Interviewer: The target is Immunity protein 51 from Actinomycetes, possibly a single domain of it.

Target: MPFLVVERDQFVARFPASPADDLEQLEDQDFYVTLTGGPTYYATVMTLGAIDAALRRWAVTGEAAGGRYFFTTDLVITPRPGLTAMIDAIEGLVREGEIGGACQVIPDPT

Starting nanobody, numbered sequentially: QVQLVESGGGLVQPGRSLRLSCAASGYTILFSSMAWYRQAPGKQRELVASITILGRTNYADSVKGRFTISRDNGKNTVYLQMNSLKPEDTAVYYCNVRAPIYWGQGTQVTVSS

All structures and binding effects here are computed, not measured.

Round 1 tries N58T+R98F. What happens?

Designer: It ranks about the same, so the template stays. In CDR3, Phe98 gives up arginine's salt bridge to target Asp30 but still lies against target Tyr32 and Tyr42. In CDR2, Thr58 loses a hydrogen bond to target Pro2. New hydrogen bonds from binder Ser33 and Ile53 may compensate.

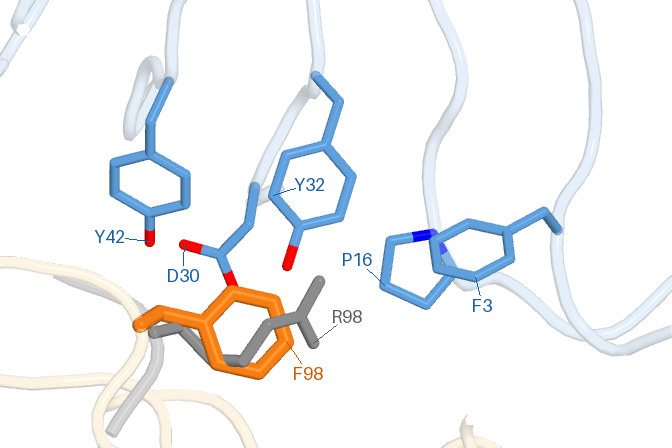
R98F near target Asp30, Tyr32 and Tyr42, with the old side chain gray, the new orange and target residues blue. In every panel, a dashed line is a polar contact in that particular model; the text follows the consensus of the predictions, so the two can differ.

Interviewer: Round 2 is I53Y+R56N+R98V.

Designer: Computed binding drops sharply, and no reliable pose emerges. The edits remove both arginines that pair with target Asp21, Asp28 and Asp30, and enlarge the CDR2 residue touching target Met46 and Phe70. Their effects can't be separated.

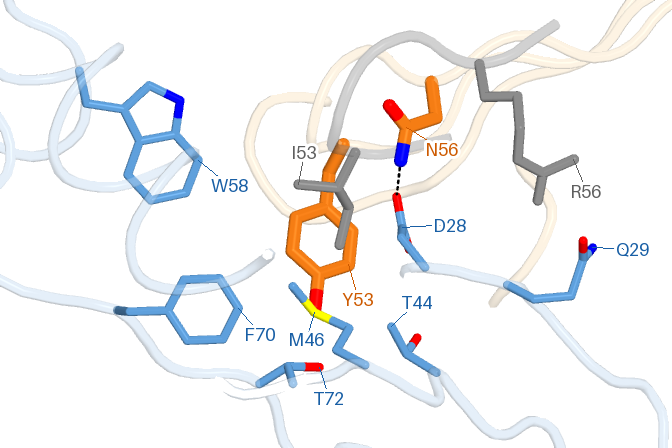
I53Y and R56N with target Asp28, Gln29, Met46 and Phe70.

Interviewer: What about F31L+A99I+P100L in round 3?

Designer: That ranks worse. In CDR1, Leu31 keeps target Trp58 and Phe71 but loses Tyr69 and Phe70, perhaps covering this aromatic patch less well. In CDR3, Ile99 meets target Tyr42 just as alanine does, and Leu100 finds no lasting partner.

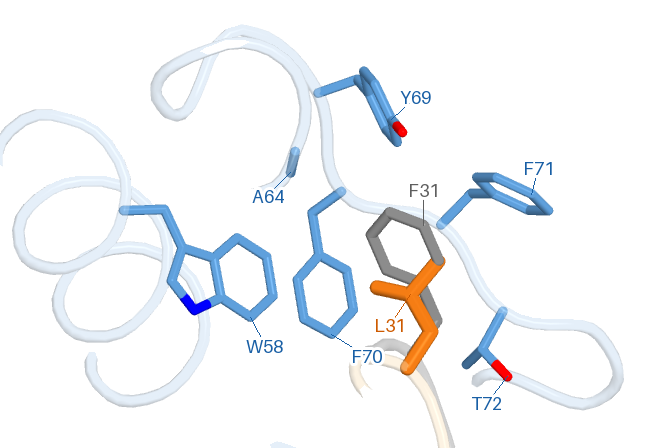
F31L beside target Trp58, Tyr69, Phe70 and Phe71.

Interviewer: Round 4 pairs S33N+R56E.

Designer: It is predicted to diminish binding greatly, leaving the placement uncertain. Binder Ser33 only grazes the target, whereas Arg56 forms salt bridges with target Asp21 and Asp28. A glutamate there would probably be repelled, though Asn33 may contribute too.

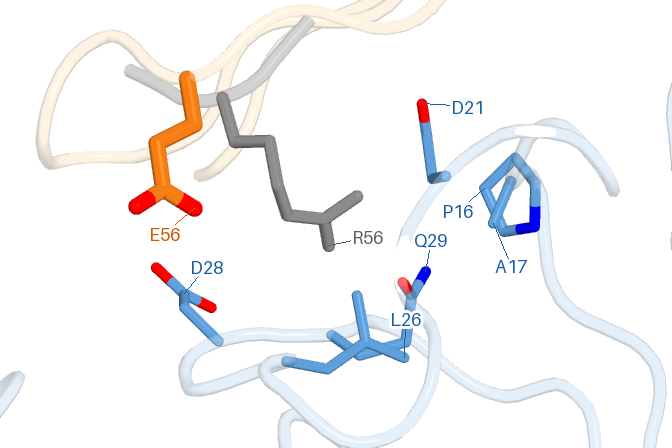
R56E near target Asp21, Asp28 and Gln29.

Interviewer: And P100R in round 5?

Designer: Computed binding goes up, making this the template. Like proline, Arg100 only brushes target Thr73 and Gln104, so its own contacts don't explain the gain. Removing proline may let CDR3 settle differently: binder Arg98 and Ser50 now reach target Pro16, and Ser33 hydrogen-bonds to target Asp30.

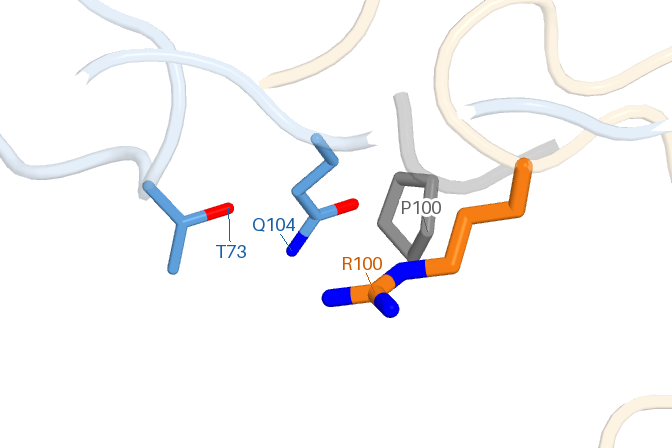
P100R with target Thr73 and Gln104.

Interviewer: Round 6 tests I101L.

Designer: The ranking holds level, and the template is unchanged. This CDR3 residue keeps target Ile106 while exchanging Tyr32 for Pro107 and Pro109, apparently an even trade of hydrophobic contacts.

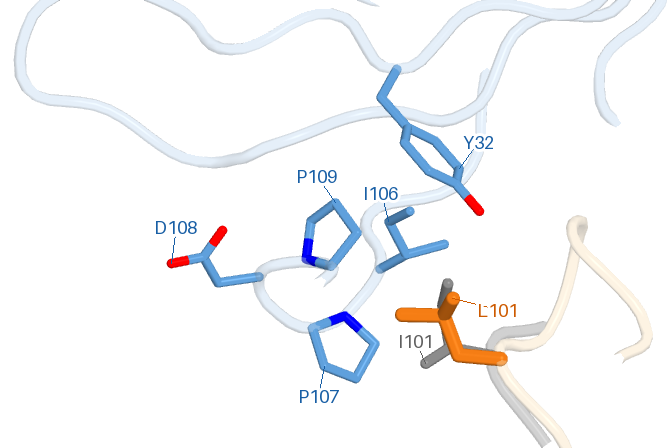
I101L among target Tyr32, Ile106, Pro107 and Pro109.

Interviewer: How does L54I+A99P fare in round 7?

Designer: It ranks worse. In CDR2, Ile54 branches nearer the backbone than leucine and no longer reaches Ala54 on the target's helix. Pro99 adds target Tyr32, but the Pro16 and Asp30 contacts gained in round 5 disappear. Either edit could be responsible.

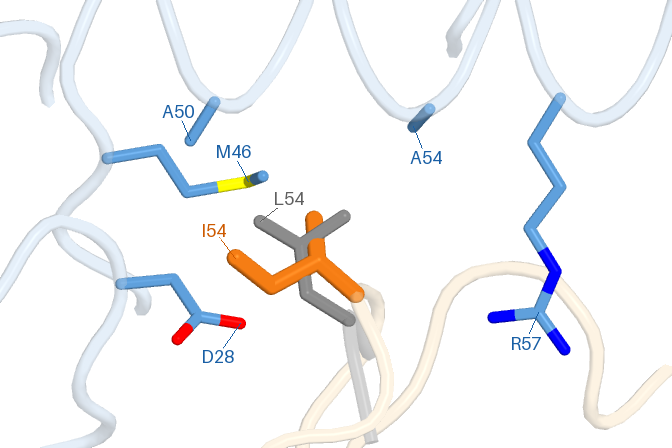
L54I near target Asp28, Ala50 and Ala54.

Interviewer: Round 8 brings F31H+T52S.

Designer: The pair is predicted to boost binding and becomes the template. His31 touches less of the aromatic patch, but its polar ring hydrogen-bonds to the backbone of target Phe71. In CDR2, the smaller Ser52 preserves the hydrogen bond to target Asp28, while framework Asn73 gains one to target Glu63. The credit can't be divided.

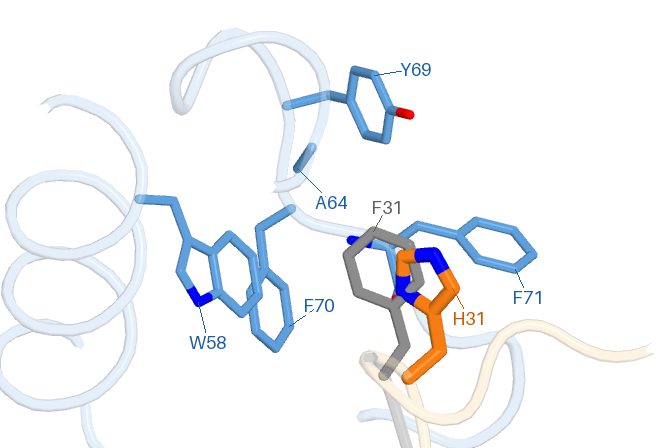
F31H with target Trp58, Tyr69, Phe70 and Phe71.

Interviewer: What does L30G+H31A+R100P do in round 9?

Designer: Computed binding falls steeply. Gly30 gives up leucine's fit against target Trp58, Glu63 and Ala64, and Ala31 loses the ring's hold on target Phe71. Pro100 cannot make the hydrogen bonds that the template's arginine now forms with target Thr73 and Gln104. The losses probably add up.

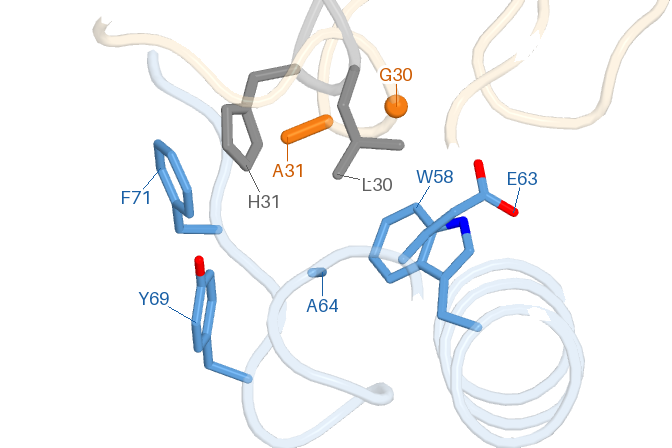
H31A and L30G beside target Trp58, Glu63, Ala64 and Phe71.

Interviewer: Round 10 is I53F.

Designer: There is no real change in rank, so Ile53 stays. The ring extends contact from target Trp58 to Met46, Phe70 and Thr72, but neighboring binder Leu54 loses its contacts with target Ala54 and Arg57, which may cancel the benefit.

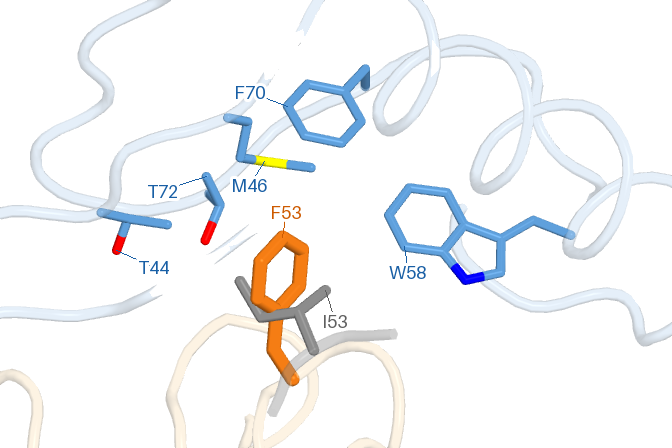
I53F among target Met46, Trp58, Phe70 and Thr72.

Interviewer: And S33A+I53F in round 11?

Designer: Again it ranks about level, and neither edit is kept. Phe53 makes the same contacts as before. In CDR1, Ala33 rests against target Asp30 without serine's hydrogen bond, suggesting that bond is dispensable.

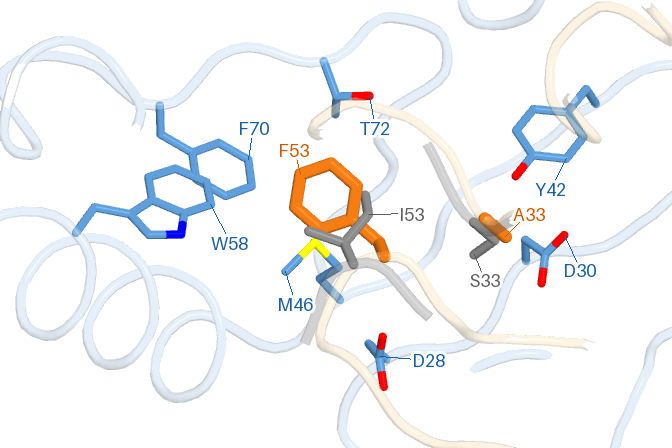
I53F and S33A with target Asp30, Met46, Trp58 and Phe70.

Interviewer: Round 12 combines S32D+S33A+I101G.

Designer: This ranks better and becomes the template. Where binder Ser32 only skims target Tyr42, Asp32 hydrogen-bonds to target Thr72 and Thr73, including the latter's backbone. Carboxylates accept such bonds well, so this plausibly helps, though no variant isolates it. Ala33 makes little contact, and Gly101 sheds isoleucine's contacts around target Ile106.

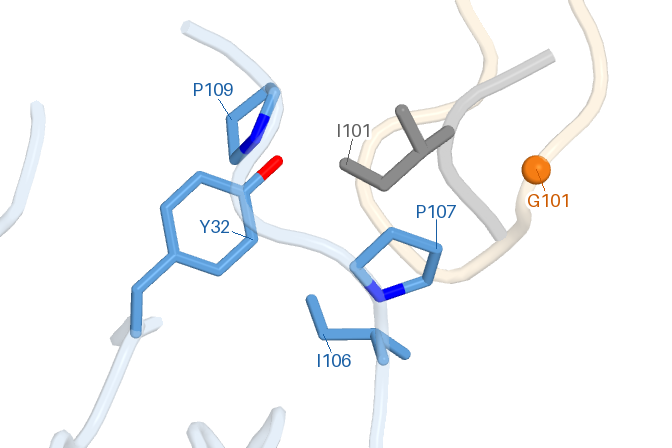
I101G near target Tyr32, Ile106, Pro107 and Pro109.

Interviewer: Round 13 tries R56S+N58D+R98L.

Designer: It ranks far worse. Ser56 and Leu98 forfeit the salt bridges to target Asp28 and Asp30. Asp58 replaces a hydrogen bond to target Asp21 with a nearby like charge. All three changes seem ill suited to this acidic surface.

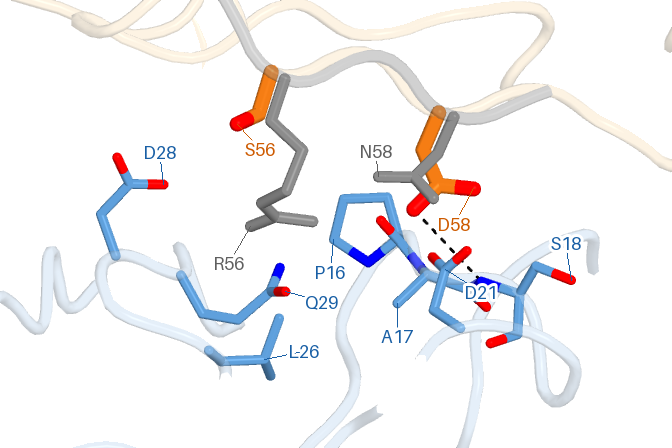
N58D and R56S with target Asp21, Asp28 and Gln29.

Interviewer: What about A99F in round 14?

Designer: That edit alone is predicted to diminish binding sharply. Phe99 touches target Tyr42 and Thr73, as alanine does, but binder Asp32 loses its hydrogen bonds to that threonine and Ile53 leaves target Trp58. The bulky ring probably pushes the neighboring loops out of position.

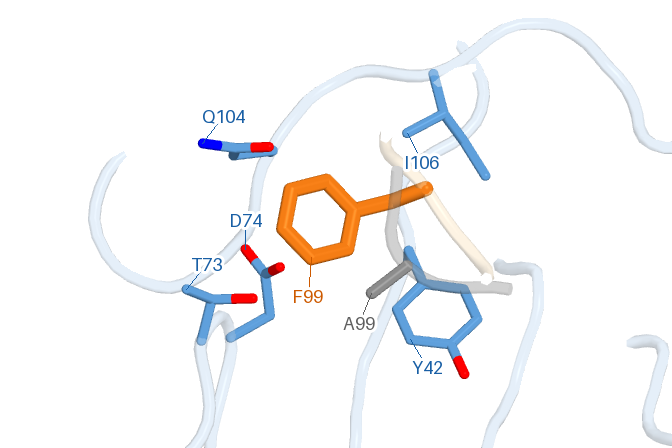
A99F beside target Tyr42 and Thr73.

Interviewer: Round 15 is L30R+R98E.

Designer: Computed binding goes down. Arg30 keeps leucine's contacts and adds a salt bridge to target Glu63. However, Glu98 loses target Pro16 and the salt bridge to target Asp30, and binder Asp32 lets go of target Thr73. Since neutral Phe98 is tolerated in round 1, the negative charge may be the problem, but these edits aren't tested separately.

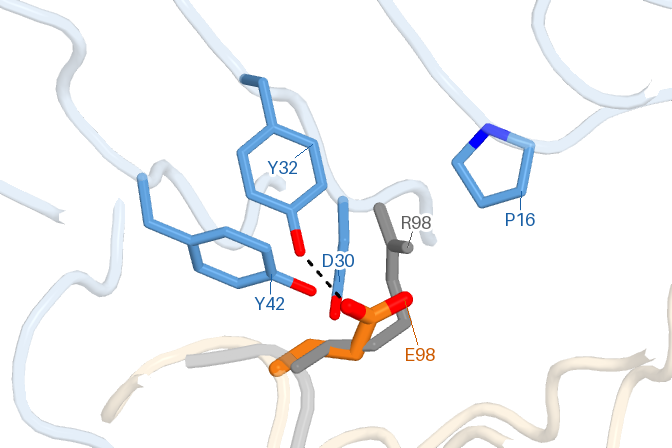
R98E near target Pro16, Asp30, Tyr32 and Tyr42.

Interviewer: And R56T in round 16?

Designer: It ranks worse. Arginine lies along target Leu26, pairs with Asp28 and hydrogen-bonds to Gln29, while threonine holds no consistent contact. This single edit suggests the position needs reach and positive charge, fitting every other replacement tried there.

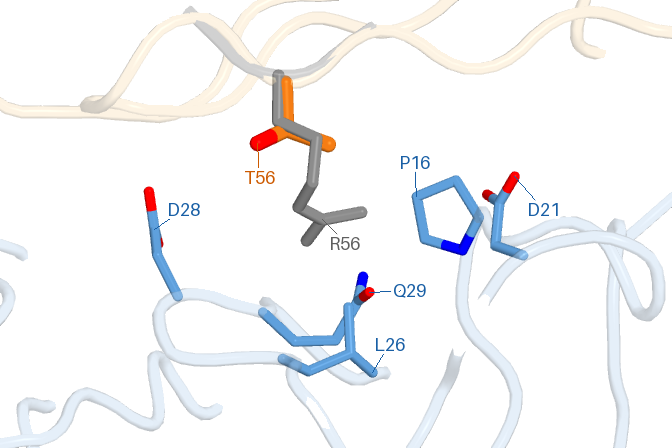
R56T with target Leu26, Asp28 and Gln29.

Interviewer: Which design comes out best?

Designer: The round 12 template, carrying F31H+S32D+S33A+T52S+P100R+I101G. It ranks far better than the start, with a confidently predicted interface.

Final sequence: QVQLVESGGGLVQPGRSLRLSCAASGYTILHDAMAWYRQAPGKQRELVASISILGRTNYADSVKGRFTISRDNGKNTVYLQMNSLKPEDTAVYYCNVRARGYWGQGTQVTVSS

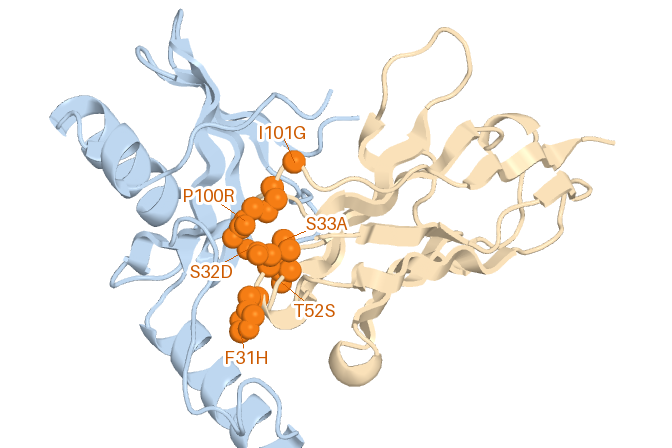
The final complex, with the target pale blue, the binder pale orange and changed side chains as orange spheres.

Interviewer: So what does this target want from a binder?

Designer: The predictions favor positive charge and hydrogen-bond donors facing its acidic surface. The clearest case is binder Arg56 at target Asp28, supported by Ser52 at the same aspartate and Asn58 at target Asp21. Binder Arg98 pairs with target Asp30, although phenylalanine may substitute.

Around target Trp58 and the adjoining helical surface, they favor hydrophobic side chains: binder Leu30, Leu54, and isoleucine or phenylalanine at 53. The target loop from Phe71 to Thr73 suits polar partners, namely binder His31, Asp32 and Arg100. Binder position 99 does best kept small, and position 101 appears to need no side chain.

They disfavor shortening Arg56, placing bulk at 99 and restoring proline at 100. With less certainty, because the edits come in groups, they also disfavor acidic residues at 56, 58 or 98 and stripping the side chains from 30 and 31.